# Antibody substitutions at the surface of a muconolactone isomerase domain

The surface covered by this antibody Fv is one face of a helix, together with the neighboring strands and loops. It belongs to a muconolactone isomerase domain-containing protein from a Myxococcales bacterium. All structures and effects on binding described here are computed, not measured.

Target: MRFLVISRQKPGLNDTQKQGLYQAVTAFHTNPGAVKVEADYALADRSGSYSVVDVPDRATLDAKMAAFAPFVTTEVLEVMPAAQG

Starting design: VH: DVQLQESGPSLVKPSQTLSLTCSVTGDSISSLFISWIRKFPGNRLEYMGYVFYLGFTFYNPSLKSRISITRDTSKNQYYLDLNSVTTEDTATYYCANLFGGYWGQGTLVTVSA VL: DIVLTQSPATLSVTPGNSVSLSCRASQSVGDYLHWYQQKSHESPRLLIKANNQRVSGIPSRFSGSGSGTDFTLSINSVETEDFGMYFCQQLFISLITFGGGTKLEIK

Backbone model:
């Protein structure tokens, strides 16, 4: 299943929270499991990012994203390749 | 996989700003977290800092007043500026994704009068 | 800062013998420790990520073990291409640090 993940850093993170976000990023990159990132872009105004990911199911994605919840807000939309006529 | 290539001057005079570019190609997730590292004569590695895909940076406190790391997402390029260099900044400079262990070839920068 | 202390500084070995290289952290880094090989005039090459995960393409004679503050890189039956410098690196906190290295040389 493919999802578009839109992420924005919460405002006002202190240094402890930034270390927490760093550790969440480190954990994901160390063991992404079944999450495959097909595309990843920063928004031009640097307010966030959007990613296209391929995962077995929504629960797998939610489990990997749970560590980020204290530091970012996310929106997840299921997507598919545009149809070819 | 990701490929990284450092570019910039090999010789800089004391008190000038050292400016380097890292050009990144390949896997998009690996290109979102780029660090700068330098290796001094005598093989000591020093972490300089990173720029993260959400736009925030981290700098080694020993360099904080002198260092700037920036990116141009449209060109997939990352920039290191190190102000007010001295001969002690002579080193081989690398850009890298340290989570995946992808390093550029490195560029030797000599700071000399 | 998290200080990584590698020992020994130099290890002389006859090809075919096995060796162990030590990296000790001044505080726990969990499993967030990488092992690199660096030969003269080359960039560091990642051997083992996250304590014990061998990177694709790295020979099975390399293995990592340990946790927290005490980590070991093992090389079974050292080959001539294995000689060079070995570094550990922690990535547990944003101030990433490296060990001083162990030089593996022919006896």
């Amino acid at each position: 299943m493919r999802f578009l993940v839109i992420s924005r850093q919460k405002p006002g993170l202190n240094d402890t929270q930034k270390q927490g976000l760093y550790q969440a990023v480190t954990a994901f990159h160390t063991n992404p499991g079944a999450v495959k990132v097909e595309a990843d872009y920063a928004l031009a105004d640097r307010s966030g990012s959007y990613s296209v990911v391929d995962v077995p199911d929504r629960a797998t994605l939610d489990a990997k994203m749970a560590a980020f919840a204290p530091f970012v807000t996310t929106e997840v939309l299921e997507v598919m390749p545009a149809a070819q006529g | 996989d990701v490929q990284l290539q450092e570019s910039g001057p090999s010789l800089v005079k004391p008190s000038q700003t050292l400016s380097l570019t890292c050009s990144v190609t390949g896997d998009s997730i690996s290109s979102l977290f780029i660090s700068w590292i330098r290796k001094f004569p005598g093989n000591r590695l020093e972490y300089m800092g990173y720029v993260f895909y959400l736009g925030f940076t981290f700098y080694n406190p020993s360099l904080k007043s002198r260092i700037s790391i920036t990116r141009d997402t449209s060109k997939n390029q990352y920039y290191l500026d190190l102000n007010s260099v001295t001969t002690e900044d002579t080193a081989t400079y690398y850009c890298a994704n340290l989570f995946g262990g992808y390093w550029g070839q490195g560029t030797l920068v000599t700071v000399s009068a | 800062d998290i200080v990584l202390t590698q020992s020994p500084a130099t290890l002389s070995v006859t090809p075919g013998n096995s060796v162990s290289l030590s990296c000790r952290a001044s505080q726990s880094v969990g499993d967030y420790l990488h092992w690199y090989q660096q030969k003269s005039h080359e960039s560091p090459r990642l051997l083992i990520k996250a304590n014990n995960q061998r990177v694709s393409g790295i020979p099975s004679r390399f293995s990592g073990s340990g946790s927290g503050t005490d980590f070991t890189l093992s090389i079974n039956s050292v080959e001539t291409e294995d000689f060079g410098m070995y570094f550990c690196q922690q990535l547990f906190i944003s101030l990433i640090t490296f060990g001083g290295g162990t030089k593996l040389e022919i006896k």

Numbering runs sequentially along each chain and follows no antibody convention. Binder residues are labeled heavy or light. At the start, both chains meet the target helix around Y22 and T26, while heavy CDR-H2 reaches toward target Q9, G48 and S49.

## The heavy-chain loops and CDR-L1

Heavy F56->Y is predicted to be neutral. The phenylalanine lies against target Q9 and L21, whereas the tyrosine, with its added hydroxyl, rests on target K18. One set of contacts appears to replace another without gain, and the starting design is kept.

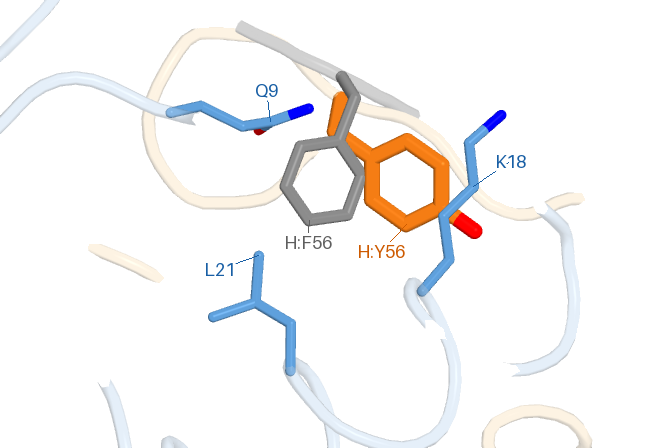
Heavy F56->Y near target Q9, K18 and L21, with the old side chain in gray, the new one in orange and target residues in blue. Only one of the repeated predictions is pictured each time, with dashes for its possible hydrogen bonds; a bond that most other predictions lack is treated as absent in the text.

With light Y32->W, predicted affinity is about the same. The larger ring keeps the contacts with target T26 and A27 and extends to T30. Losses elsewhere, including a hydrogen bond from the light S94 backbone to target Q19, may offset this, and the tyrosine stays.

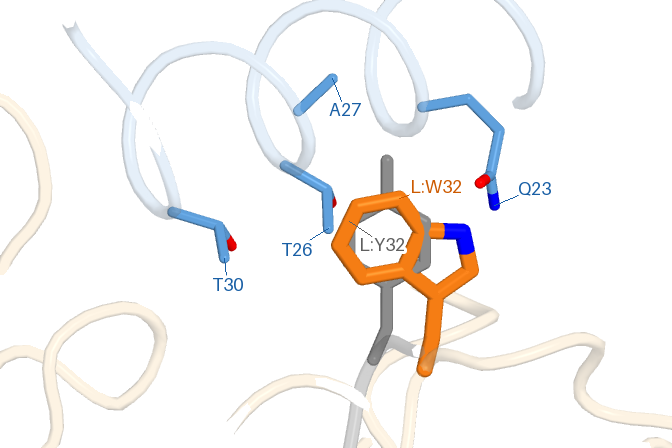
Light Y32->W with target Q23, T26, A27 and T30.

A variant combining heavy F52->D and L54->Q is far less likely to bind, by the model, which cannot place it reliably. The phenylalanine had covered target L21 and V25, and the leucine had touched target G48. Charged and polar groups probably suit these nonpolar contacts poorly, although the two effects cannot be separated.

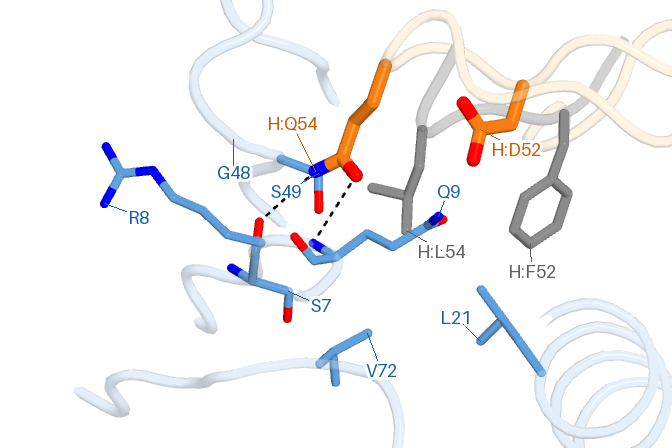
Heavy F52->D and L54->Q with target residues including Q9, L21, G48 and S49.

Heavy S28->T together with heavy F99->Y scores level with the starting design and is not retained. Serine and threonine alike only graze target A39 and D40. The tyrosine adds a hydrogen bond to target T26 and stays against T26 and H29, but gives up the phenylalanine's contacts with Y22 and V25, perhaps an even exchange.

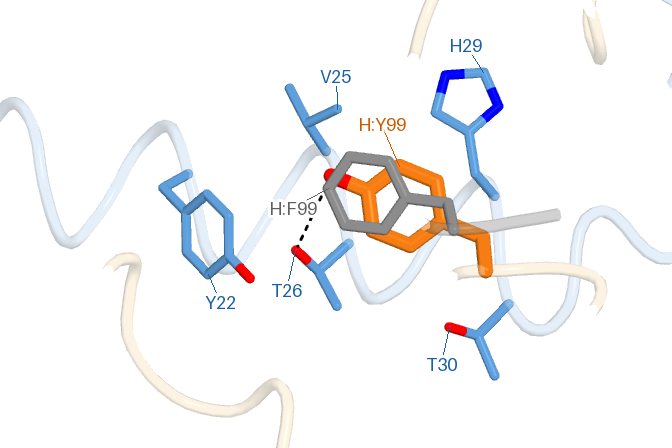
Heavy F99->Y with target Y22, V25, T26, H29 and T30.

Pairing heavy Y50->F with light Y32->K is predicted to be deleterious, and no dependable pose emerges. The heavy tyrosine had met target Y22, and the light one target T26 and A27. Trading a flat ring for a flexible, charged lysine is a plausible cost, but this variant does not show which substitution is responsible.

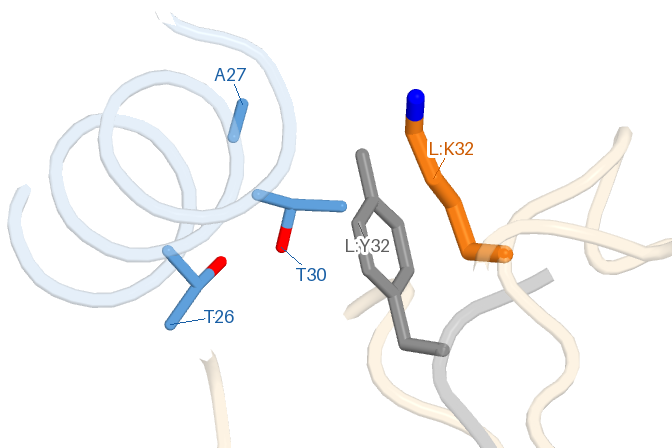
Light Y32->K with target T26, A27 and T30.

The variant with heavy L32->V and Y50->S is predicted to bind more tightly. The valine touches target H29 where the leucine touched D40, and the serine has no lasting contact where the tyrosine met target Y22. Meanwhile heavy F52 gains target Y22, and heavy Y53 gains target L21 and V25. Smaller side chains may let these rings settle onto the helix, though neither substitution can be credited alone. Both are carried forward.

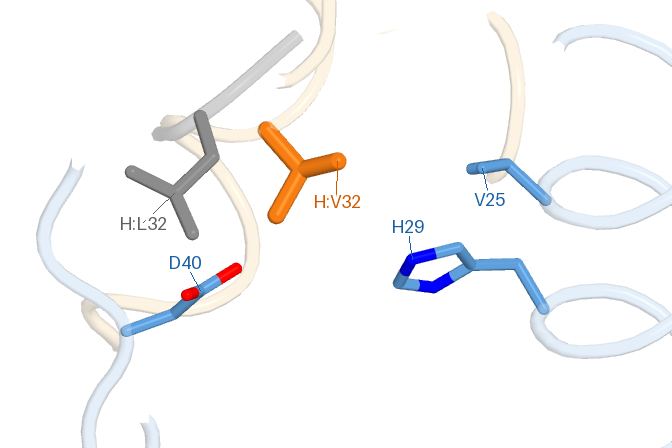
Heavy L32->V with target V25, H29 and D40.

## CDR-L3

Light S94->P scores above the best design so far and is also carried forward. The serine hydrogen-bonds to target Q19 through its side chain and backbone, while the proline keeps only the contact with target Y22. The pose shifts: heavy S28 now touches target V37 and hydrogen-bonds to its backbone, and heavy I29 meets target F28. Several other contacts go, including that of heavy V32 with target H29. Proline restricts the backbone and may steady the loop in a way that favors this seating.

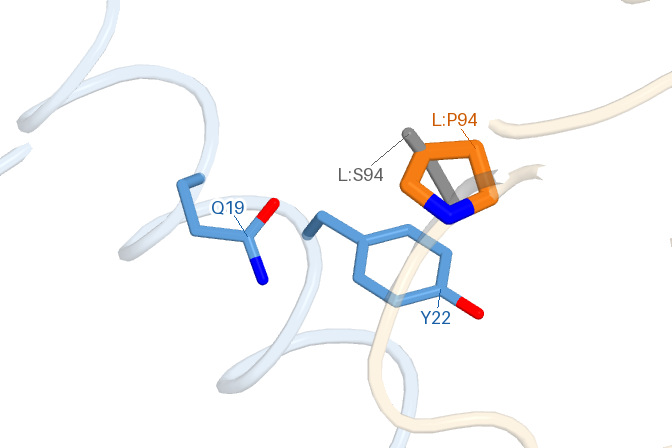
Light S94->P with target Q19 and Y22.

Predicted affinity is lower with light I93->N. The isoleucine's backbone hydrogen-bonds to target Y22, which the asparagine merely brushes. The pose moves again, and although heavy F33, F52 and F56 gain contacts, heavy S28 and I29 lose theirs with target V37 and F28. The branched side chain, which is kept, may help position the backbone for that bond.

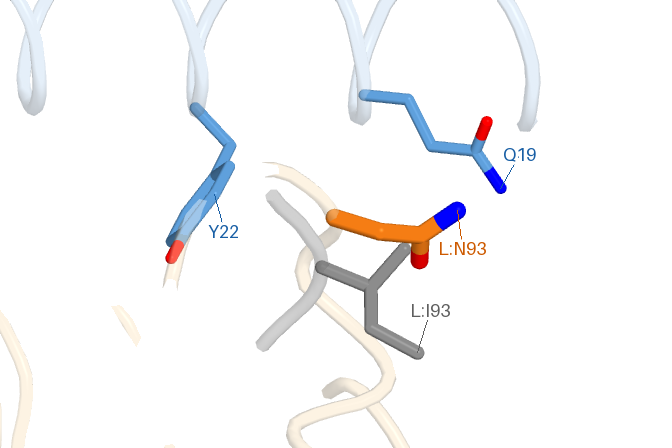
Light I93->N with target Q19 and Y22.

## The tip of CDR-H2

Heavy F56->Y, now made in the design with three substitutions, is predicted to bind more weakly. Either ring lies against target R46, so the local contact does not explain the result. Farther away, heavy S28 loses its packing against target V37, and heavy I29 leaves target F28 and P32. A substitution predicted to be neutral in one background can thus be costly in another.

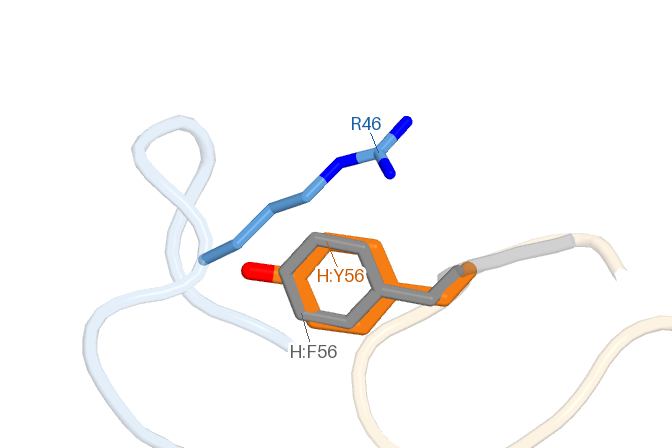
Heavy F56->Y with target R46.

Heavy G55->Y leaves predicted affinity essentially unchanged. The glycine backbone hydrogen-bonds to target R46, and the tyrosine trades that bond for contact with target A42. There seems to be room for a ring but no net benefit, so the glycine remains.

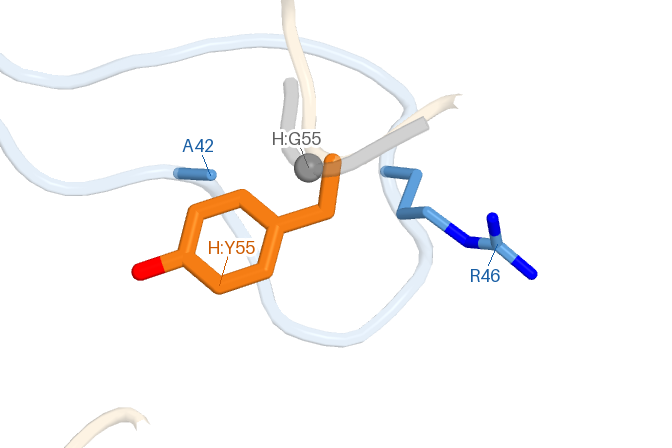
Heavy G55->Y with target A42 and R46.

## The light chain along the helix

Light Y32->F combined with the reversion light P94->S scores below the best design so far. The tyrosine touches target Q23 and T26, while the phenylalanine covers T26, A27 and T30. The serine recovers its hydrogen bonds to target Q19, but heavy S28 and I29 lose their hold on target V37 and F28. This fits the earlier preference for proline, leaving the phenylalanine's own effect unresolved.

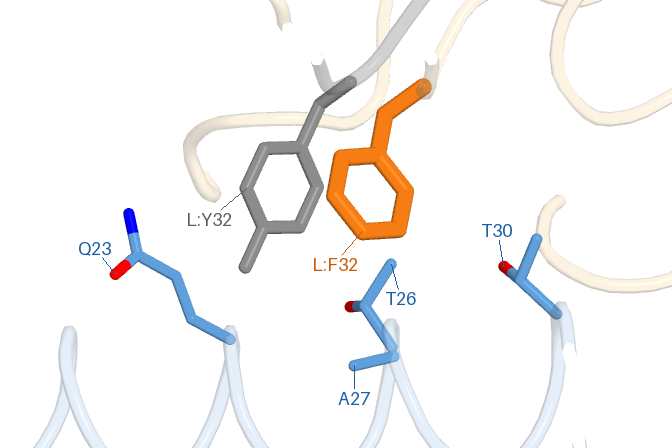
Light Y32->F with target Q23, T26, A27 and T30.

The framework substitution light K49->Y makes the design much less likely to bind, by the model, and leaves its placement uncertain. The lysine lies against target T30 and hydrogen-bonds to the T30 backbone and to N31. A rigid, bulky ring probably cannot reproduce these interactions at the end of the helix.

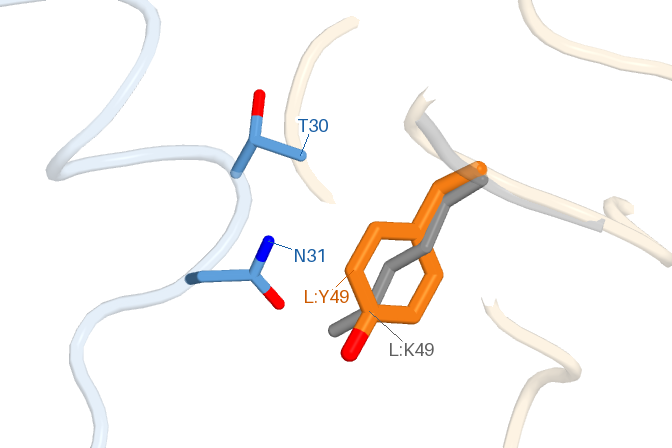
Light K49->Y with target T30 and N31, with the variant laid onto the earlier design's pose.

Light Y32->E is predicted to be strongly deleterious. The glutamate keeps target T26, loses Q23, and both touches and hydrogen-bonds to T30. Despite new contacts from heavy Y53 and light H34, the heavy-chain contacts with target V37 and F28 again weaken. Since tryptophan was tolerated earlier, this uncharged stretch of helix appears to prefer a ring to a charged group.

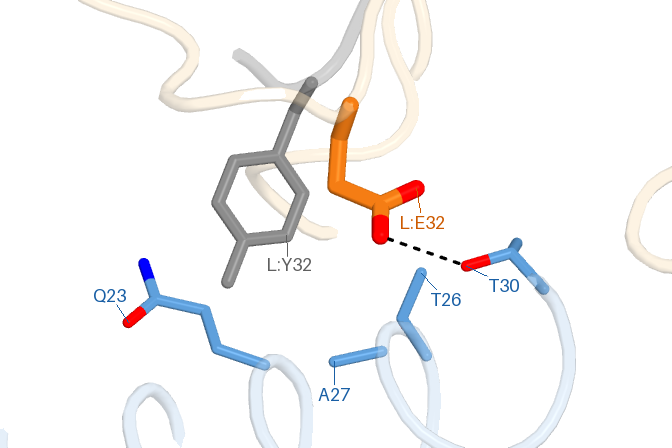
Light Y32->E with target Q23, T26, A27 and T30.

## CDR-H2, CDR-H1 and CDR-L3

With heavy L54->S, the design is predicted to bind far more weakly. The leucine fits against target R46 and G48, but the short serine only skims Q9 and R46. The pose shifts, and heavy S28 and I29 come away from target V37 and F28, suggesting that the leucine helps seat the whole heavy chain.

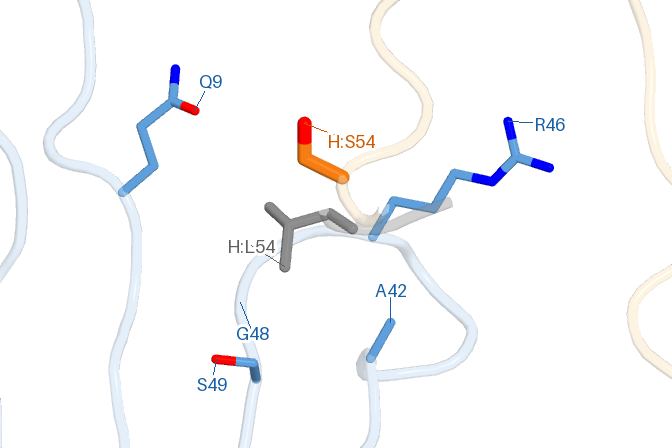
Heavy L54->S with target Q9, A42, R46, G48 and S49.

Heavy L54->N scores far below the best design so far. Asparagine is close to leucine in size, yet makes only glancing contact with target Q9, A42 and R46, and the same contacts of heavy S28 and I29 disappear. Together with the serine variant, this points to a need for nonpolar character and not size alone.

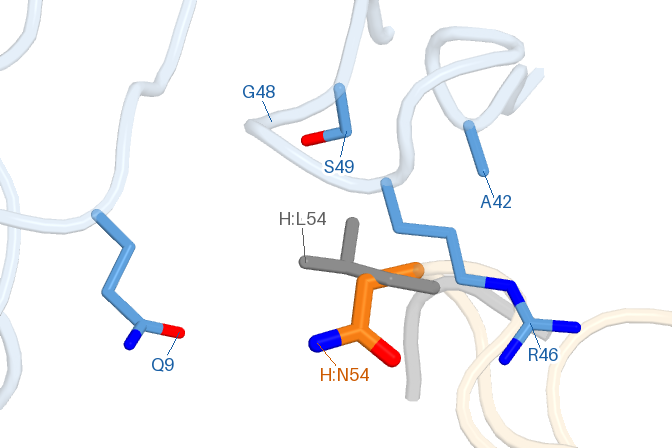
Heavy L54->N with target Q9, A42, R46, G48 and S49.

Heavy F33->L is predicted to be beneficial and is carried forward. The phenylalanine touches target V25 and H29, and the leucine only H29, while heavy F99 gains contact with target Y22. The smaller side chain may ease crowding among the rings facing the helix while keeping the site hydrophobic.

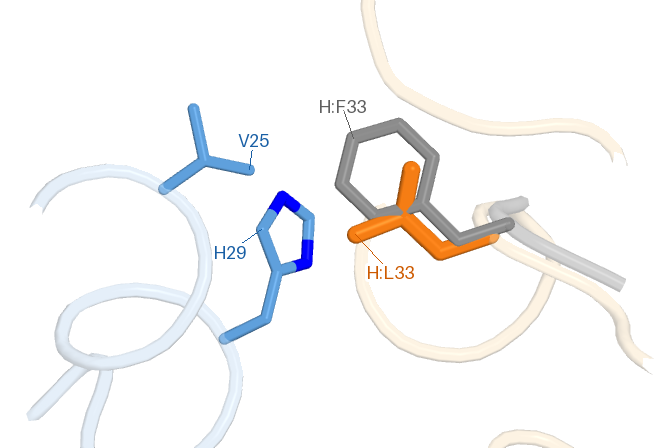
Heavy F33->L with target V25 and H29.

Predicted affinity is much lower for light L91->W with light P94->F, and the model finds no convincing arrangement of the complex. The leucine had touched target T26 and hydrogen-bonded through its backbone to target Y22, against which the proline also rested. Two large rings may overfill this region or reshape the loop, but their separate effects are unknown.

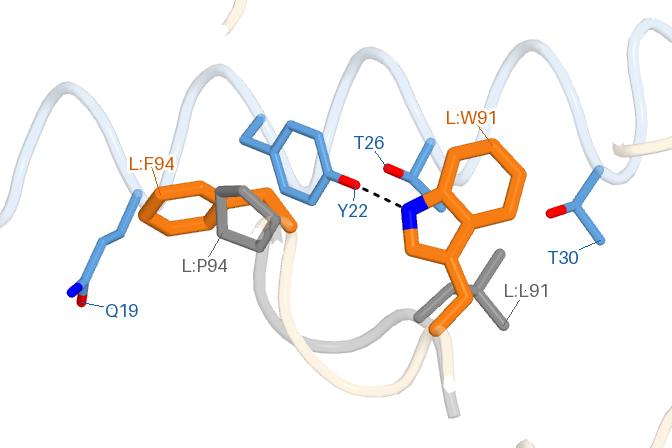
Light L91->W and P94->F with target Q19, Y22, T26 and T30.

## The resulting complex

The best design overall carries heavy L32->V, F33->L and Y50->S, plus light S94->P. It scores far above the starting design, and its interface is modelled with confidence.

Final design: VH: DVQLQESGPSLVKPSQTLSLTCSVTGDSISSVLISWIRKFPGNRLEYMGSVFYLGFTFYNPSLKSRISITRDTSKNQYYLDLNSVTTEDTATYYCANLFGGYWGQGTLVTVSA VL: DIVLTQSPATLSVTPGNSVSLSCRASQSVGDYLHWYQQKSHESPRLLIKANNQRVSGIPSRFSGSGSGTDFTLSINSVETEDFGMYFCQQLFIPLITFGGGTKLEIK

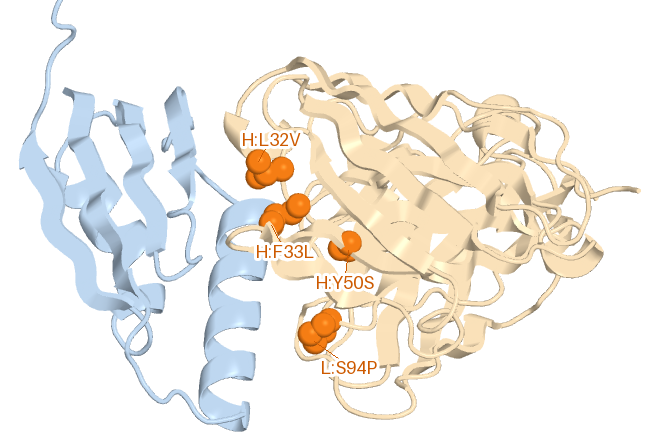
The whole final complex, with the target in pale blue, the binder in pale orange and side chains that differ from the start as orange spheres.

## What the target favors

The predictions favor a hydrophobic cover over target L21, Y22, V25, T26 and H29, supplied by the rings of heavy F52, Y53 and F99. Around these, smaller side chains are preferred: leucine at heavy 33, and valine at heavy 32 with serine at heavy 50, tested only as a pair.

On the light chain, the predictions favor an aromatic residue at 32 beside target T26, and lysine at 49 for hydrogen bonds to target T30 and N31. CDR-L3 binds target Q19, Y22 and Q23 largely through its backbone in the model, and does best with isoleucine at light 93 and proline at light 94.

At the edges, the favored arrangement has nonpolar heavy L54 against target R46 and G48, with heavy F56 beside it, and heavy S28 and I29 against target V37 and F28. Loss of contacts at that last site repeatedly accompanies lower predicted affinity.

The predictions argue against polar residues at heavy 54, charge at light 32, tyrosine at light 49, and paired bulky rings at light 91 and 94. An added hydrogen bond or a larger side chain is not in itself an expected gain, and matters less here than how the whole Fv sits on the target.